Mutational analysis of a minibinder against a DUF930 domain

A loop phenylalanine, flanked by acidic residues, marks the site studied here on a DUF930 domain-containing protein from Hyphomicrobiales. The binder is a helical minibinder of 63 residues. All structures and outcomes described here are computed predictions, and none comes from an experiment.

Target sequence: MIRPTEMLSGKTLADPRSRQARADLATFASDERMVQLCNLEAMDQIRRWRADFQPERVVPYATAEERVRGTTIAADGAAFRSRKNWYNLKFKCQLAQDGESVIGFEFLVGDPVAREKWDELGLPAVH

Starting binder: MTEKEKRTKAAENFVKIMVRMGYGPKIIRKQALKEMKEKFPDSFEENLKEIKKLTDEFLKKNQ

Predicted complex (target, then binder):
Amino acid sequence: MIRPTEMLSGKTLADPRSRQARADLATFASDERMVQLCNLEAMDQIRRWRADFQPERVVPYATAEERVRGTTIAADGAAFRSRKNWYNLKFKCQLAQDGESVIGFEFLVGDPVAREKWDELGLPAVH
Amino acid sequence: MTEKEKRTKAAENFVKIMVRMGYGPKIIRKQALKEMKEKFPDSFEENLKEIKKLTDEFLKKNQ
Repeated sequence: MIRPTEMLSGKTLADPRSRQARADLATFASDERMVQLCNLEAMDQIRRWRADFQPERVVPYATAEERVRGTTIAADGAAFRSRKNWYNLKFKCQLAQDGESVIGFEFLVGDPVAREKWDELGLPAVH
Repeated sequence: MTEKEKRTKAAENFVKIMVRMGYGPKIIRKQALKEMKEKFPDSFEENLKEIKKLTDEFLKKNQ
């Protein structure tokens, strides 16, 4: 597991280009909003970790359901989309007590998801 | 607004956003149930069939 010390999603959300994302998040129930914040952190951390990844979408429950315990989300069977491929992803995400910001994050990028499994897992072929 | 109208609007909004974010229909169906259960916990089980039907209708509209 990679354990970065700097959280990135807060700056990304504050960017004027994220106005739609902020508006969308405000309409979600608490659990989905926390999940989407963790997804954003994952994409930012993976991009920083390896520039050849350009993550554009995270599914936290591709091969196993994520677990939400208070403001901690564990996604052992996640996947992310980058450059026309889906990759296995495991992450653990700690949010602040109000559920509005990520304060801790760790992740592991796994093997590509076999293309034959994308439909079964609900992973769209288009970007 | 009636509770039915609130459920309908919530389901529509969730599906629209999830489609715009690029999620597929299998995932959206699953997450819509979780979202609607959190938003309408007292009546969720009683309205489960309706919620599934609405989710499917909005998926067809937004694809």

In the starting design, the binder's first helix lies against that phenylalanine, target F28, and the nearby D24. The loop that follows reaches the target strand carrying R57. The second helix runs past target Y61, the acidic E32, E65 and E66, and the stretch from T27 to D31. Each mutant is made from the best design so far, called the parent, and is compared with it.

I17V shortens an isoleucine in the binder's first helix that rests against target D24 and F28. The mutant is a poorer predicted binder, and isoleucine stays. Valine touches the same residues, but with one less carbon it probably fills the space beside the aromatic ring less well.

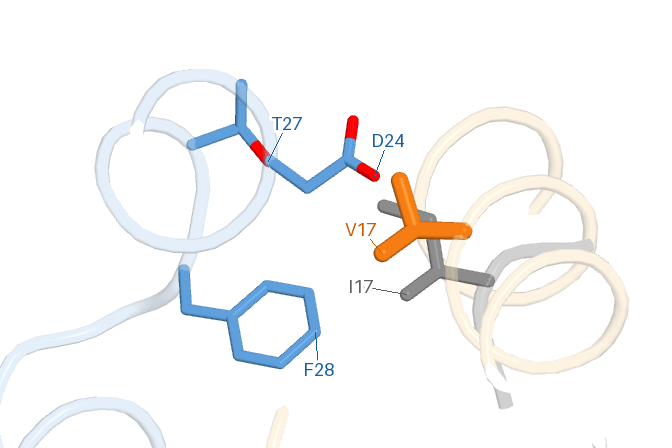
I17V beside target D24, T27 and F28, with the old side chain in gray, the new one in orange and target residues in blue. Only one of the repeated predictions is pictured each time, with dashes for its possible hydrogen bonds; the discussion ignores those that don't recur across predictions.

Q31R changes a second-helix glutamine that hydrogen bonds to target E32 and lies against Y61. The result is a better predicted binder, which becomes the parent. Arginine keeps the contact with target Y61 and forms salt bridges with E32 and E66. Elsewhere, binder N13 and K26 lose their hydrogen bonds to target T27 and D119, and binder Y23 no longer lies against target R57. A positive side chain suits this acidic patch, although the mutation changes length and shape as well as charge, and any of these might contribute.

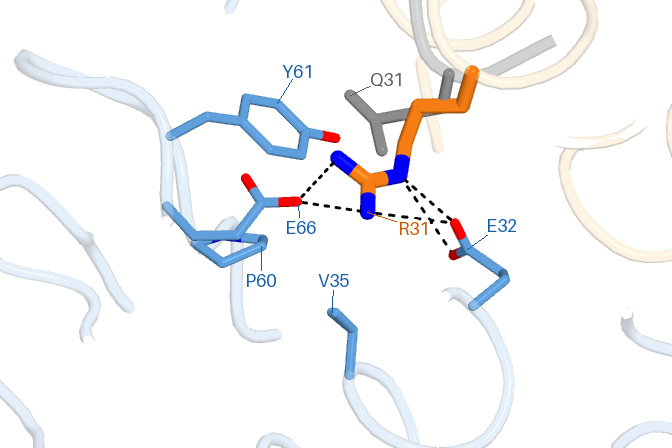
Q31R with target E32, Y61 and E66.

F14V replaces a first-helix phenylalanine that sits against target F28 and E32. This mutant is a far poorer predicted binder and is set aside. It has no reliable placement on the target, so new contacts cannot be assigned. A small, branched side chain probably cannot supply the broad surface that the ring offers to target F28.

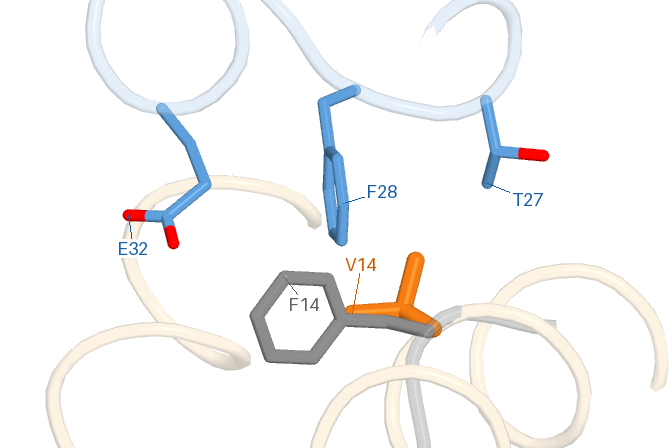
F14V with target T27, F28 and E32.

In the binder's loop, Y23M replaces a tyrosine that hydrogen bonds to target Q36, N39 and the backbone of V58. Predicted binding is about the same, and the parent is retained. Methionine gives up those bonds and rests on target R57, while binder N13 regains its bond to target T27 and binder M21 loses contact with target F28. Either these changes offset one another or the tyrosine's hydrogen bonds add little.

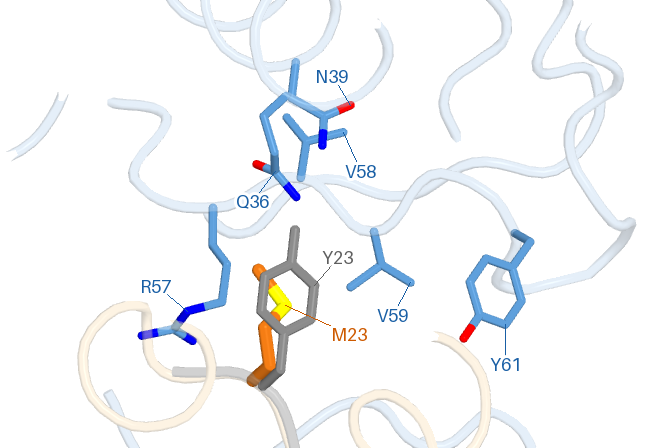
Y23M with target Q36, N39, R57 and V58.

R20Q removes the charge from a first-helix arginine that touches target Q20 and forms a salt bridge with D24. The mutant is a comparable predicted binder and is not carried forward. Glutamine only grazes target D24, and the bond from binder N13 to target T27 returns. The salt bridge seems dispensable, as is common for ion pairs that compete with water.

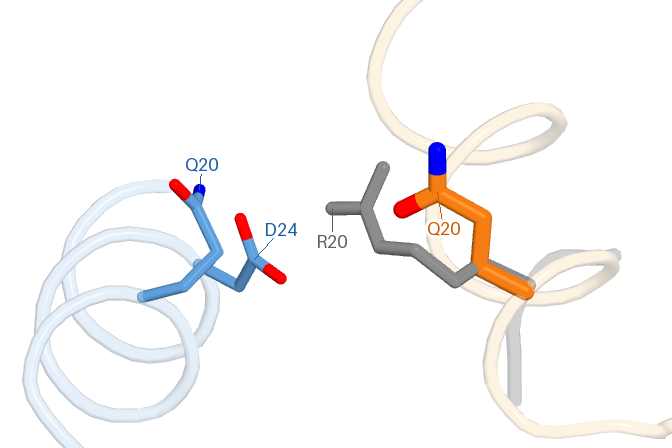
R20Q with target Q20 and D24.

I27F puts an aromatic ring in place of a second-helix isoleucine that contacts target Y61. It is neither a better nor a poorer predicted binder, so the parent stands. Phenylalanine spreads over target V59, P60 and Y61. Binder K30 also meets target Y61, and binder Y23 gains contact with target R57 but loses its bond to N39. The wider contact apparently brings no net benefit.

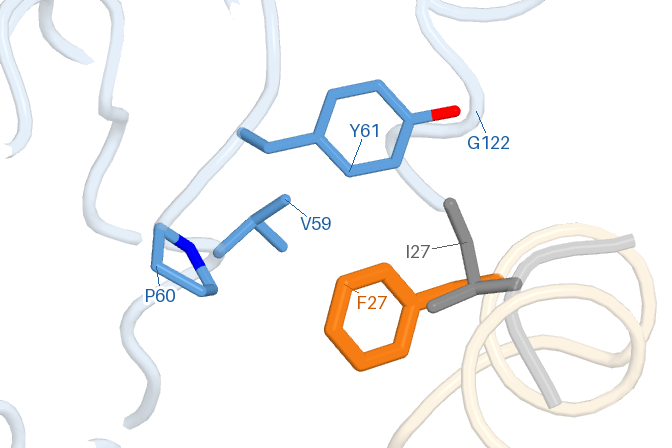
I27F with target V59, P60 and Y61.

F14K substitutes lysine for the binder ring that lies against target F28 and E32. The outcome is a poorer predicted binder, and phenylalanine is kept. The binder settles into a different pose, in which the lysine has no persistent partner on the target. Despite the nearby acid, this position appears to need nonpolar bulk more than positive charge.

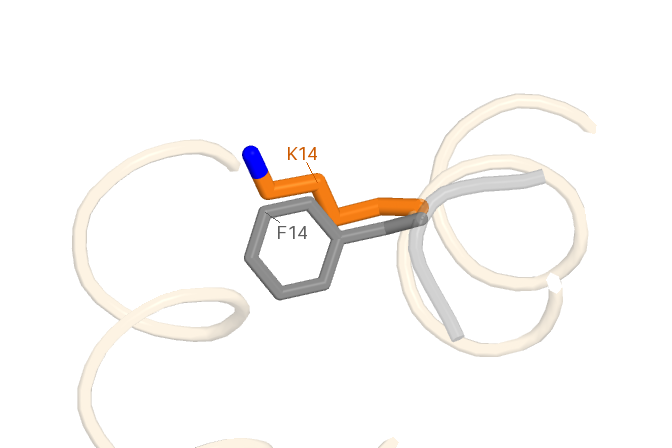
F14K with the old binder laid onto the new pose, where no target residue is close enough to be drawn.

I17R brings a long, charged side chain to the first-helix position where isoleucine contacts target D24 and F28. A far poorer predicted binder results, and it is dropped. The prediction yields no dependable complex. Arginine could in principle pair with target D24, but its size and charge probably disrupt the close nonpolar fit beside F28.

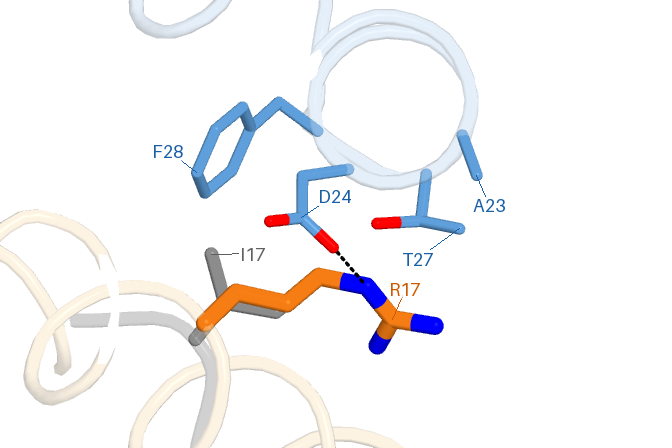
I17R with target A23, D24, T27 and F28.

At the end of the first helix, M21L alters a methionine that contacts target F28 and Q36 and hydrogen bonds through its backbone to R57. Predicted binding is essentially unchanged, and methionine remains. Leucine makes only glancing contact with these target residues, which suggests that the methionine's closer contacts contribute little.

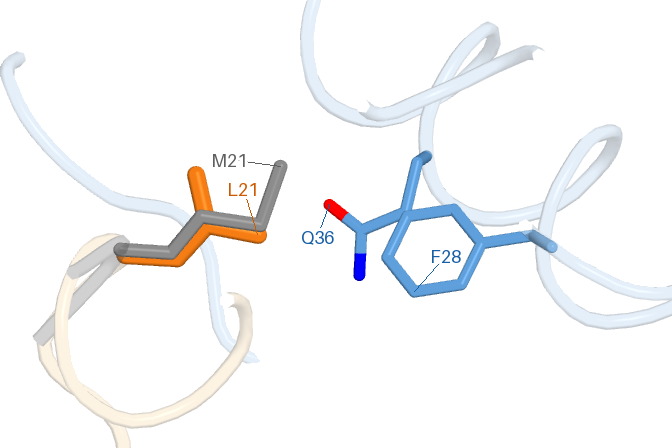
M21L with target F28 and Q36.

R31L replaces the binder arginine that lies against target E32 and Y61 and forms salt bridges with E32 and E66. As a predicted binder the mutant is on a par with the parent, which keeps its arginine. Leucine retains only the contact with target Y61. Binder Y23 gains contact with target R57, while binder M21 and E38 stop resting on target F28 and S30, respectively. Since leucine does as well without salt bridges, arginine's advantage over glutamine may owe as much to its hydrocarbon stem as to its charge.

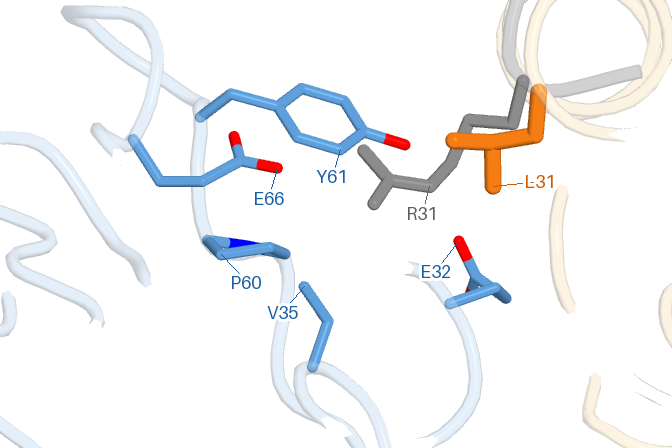
R31L with target E32, Y61 and E66.

K30Y exchanges a second-helix lysine, salt-bridged to target E65, for tyrosine. The mutation makes no appreciable difference to predicted binding and is not adopted. Tyrosine lies against target E65 and hydrogen bonds to it, while binder R31 loses contact with target Y61. One way of engaging the glutamate seems to substitute for the other.

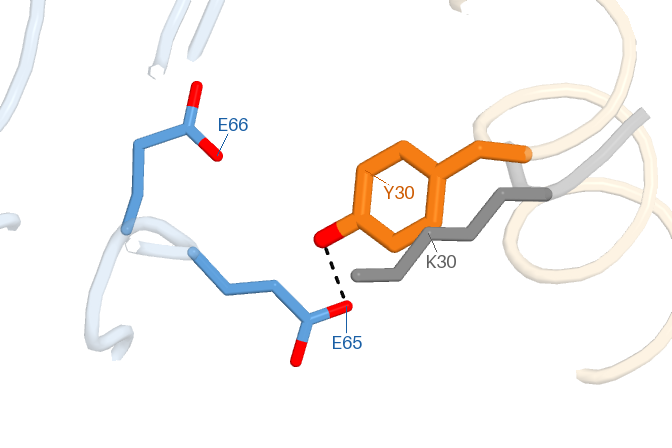
K30Y with target E65 and E66.

G22S adds a side chain to the glycine that begins the binder's loop, which in the parent only brushes target R57 and P124. The mutant is a far poorer predicted binder, so glycine stays. No trustworthy pose emerges, and the parent's faint contacts do not explain the loss. Glycine can adopt backbone angles that strain other residues, and the turn out of the first helix may depend on them.

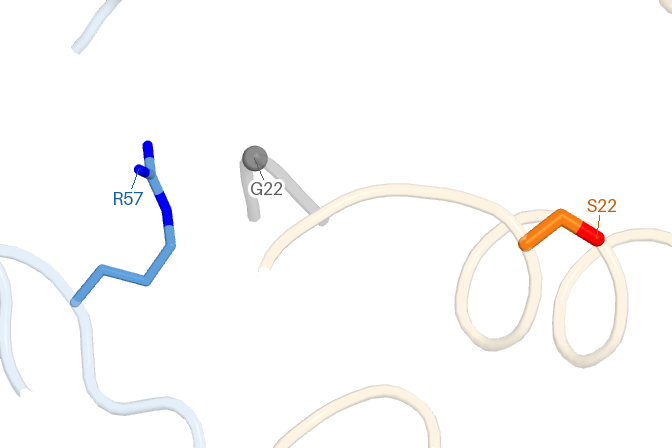
G22S laid onto the parent's pose, with target R57.

I27V trims the second-helix isoleucine that leans on target Y61. This gives a similar predicted binder, and the parent is unchanged. Valine still touches target Y61 and adds a hydrogen bond to it through the binder backbone, while binder Y23 and K30 gain contact with target R57 and Y61, respectively. Taken with I27F, this suggests room for nonpolar side chains of quite different sizes.

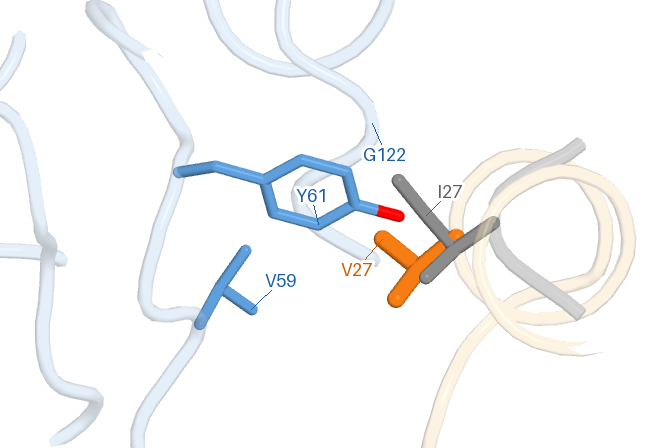
I27V with target V59, Y61 and G122.

E35M replaces a second-helix glutamate that lies over target F28 and A29 and hydrogen bonds to the A29 backbone. The change produces a far poorer predicted binder and is discarded. The mutant cannot be placed on the target with confidence. Methionine has a similar reach but no carboxylate, so loss of the bond to the target backbone is a plausible cause.

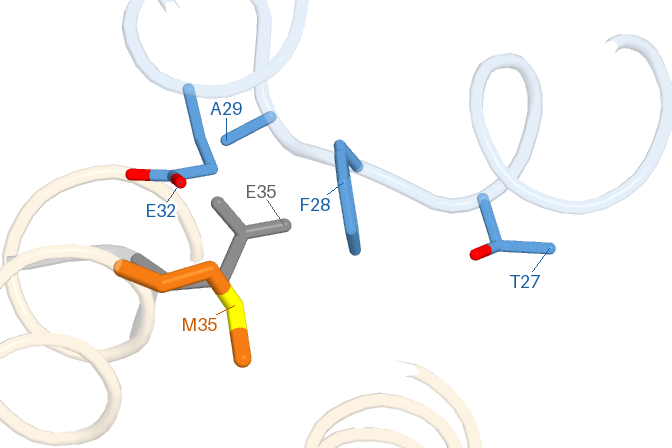
E35M with target F28, A29 and E32.

K49E reverses the charge of a third-helix lysine that has no lasting contact with the target. The mutant is a roughly equivalent predicted binder and is not retained. Glutamate likewise stays clear of the target, which probably explains the tolerance. At the interface, binder K26 gains contacts with target D119 and G122, the backbone of binder I27 bonds to target Y61, and binder K30 loses its salt bridge to target E65, with no evident net effect.

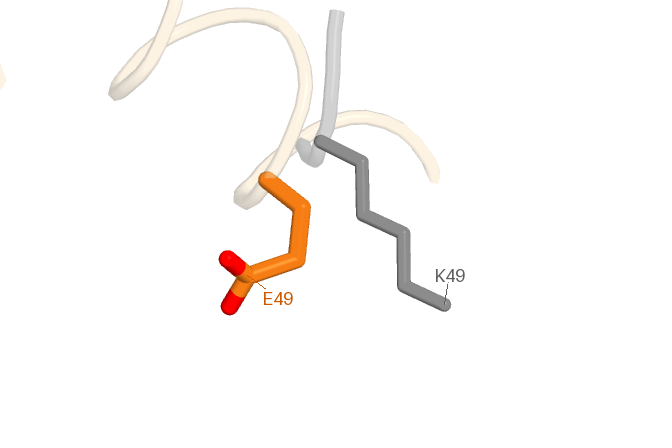
K49E, with no target residue near enough to be drawn.

E35F places a ring where the binder's glutamate contacts target F28 and A29 and bonds to the A29 backbone. It is a far poorer predicted binder, and glutamate is kept. There is no credible bound arrangement to inspect. Phenylalanine, like methionine, cannot reproduce the hydrogen bond, which supports the inference that nonpolar contact alone is insufficient here.

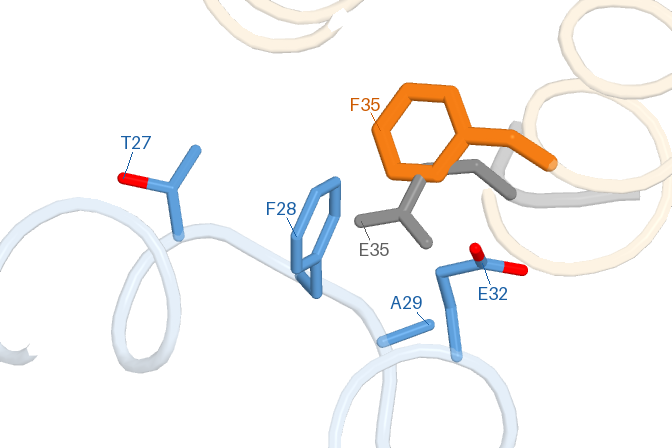
E35F with target F28, A29 and E32.

E38Q converts a second-helix glutamate to its amide. The glutamate lies along target A29, S30 and D31 and bonds to the backbone of S30 and D31, which puts its charge close to that of D31. The mutant is a better predicted binder and becomes the parent, now carrying Q31R/E38Q. Glutamine still rests on target A29 and D31, keeps the bond to the D31 backbone, and hydrogen bonds to the S30 and D31 side chains. The likely reason is that the amide removes a repulsion and adds a hydrogen bond donor with almost no change in shape.

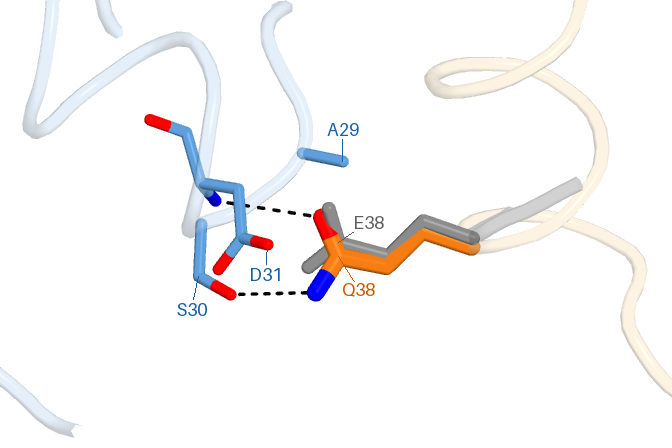
E38Q with target A29, S30 and D31.

Q38R puts a positive charge in place of that glutamine, which touches target A29 and hydrogen bonds to S30 and D31. Relative to the new parent it is a poorer predicted binder, so glutamine stays. Arginine keeps the contact with target A29 and forms a salt bridge with D31, but the glutamine's hydrogen bonds are gone. A compact side chain that fits this stretch appears to be worth more than an opposite charge.

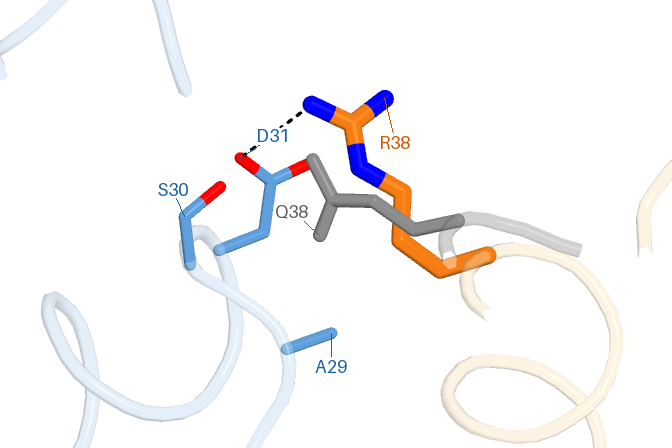
Q38R with target A29, S30 and D31.

Y23E introduces an acid at the binder's loop tyrosine, which in this parent touches target V59 and hydrogen bonds to Q36, N39 and the V58 backbone. This yields a better predicted binder, and the mutation is kept. Glutamate forms a salt bridge with target R57 and both touches and hydrogen bonds to Y61, while binder M21 loses contact with target F28. Because methionine at this position made no difference, the gain probably comes from the new polar pairings and not simply from removing the ring.

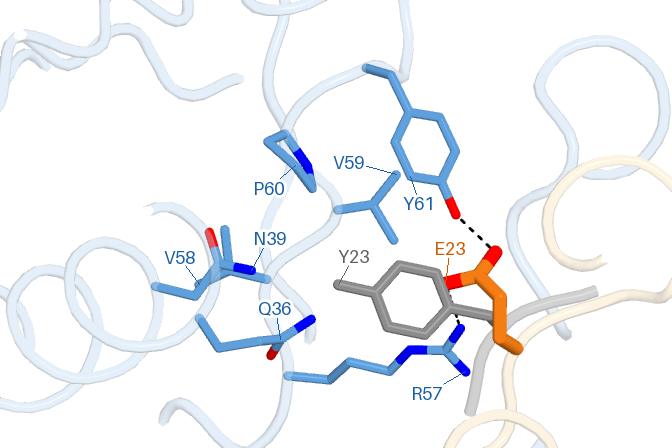
Y23E with target Q36, N39, R57 and Y61.

The best design overall is Y23E/Q31R/E38Q. It is a far better predicted binder than the starting design, and its interface is modelled with confidence.

Final binder: MTEKEKRTKAAENFVKIMVRMGEGPKIIRKRALKEMKQKFPDSFEENLKEIKKLTDEFLKKNQ

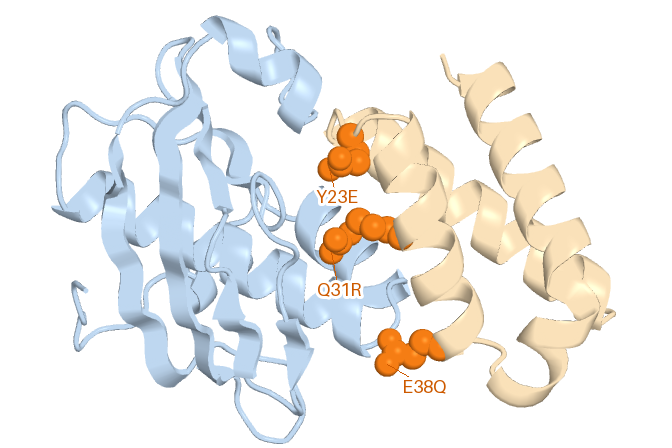
The whole final complex, with the target in pale blue, the binder in pale orange and the side chains of Y23E/Q31R/E38Q as orange spheres.

The predictions favor a binder that surrounds target F28 closely. On the binder, this means a large nonpolar ring at position 14, isoleucine at 17, and a glutamate at 35 that can hydrogen bond to the backbone of target A29. Glycine is favored at binder position 22, probably for the shape of the loop. The changes to avoid are smaller or positively charged side chains at 14 and 17, nonpolar ones at 35, and even a side chain as small as serine at 22.

Around that core, the predictions favor polar groups matched to their local partners. Binder position 23 does best with an acid facing target R57 and Y61. Binder position 38 does best with a neutral amide beside target S30 and D31, where both glutamate and arginine fare worse. At binder position 31, arginine is preferred to glutamine, and leucine serves about as well. Binder positions 20, 21, 27 and 30, and the remote 49, tolerate the substitutions tried, so predicted binding leaves the most freedom there.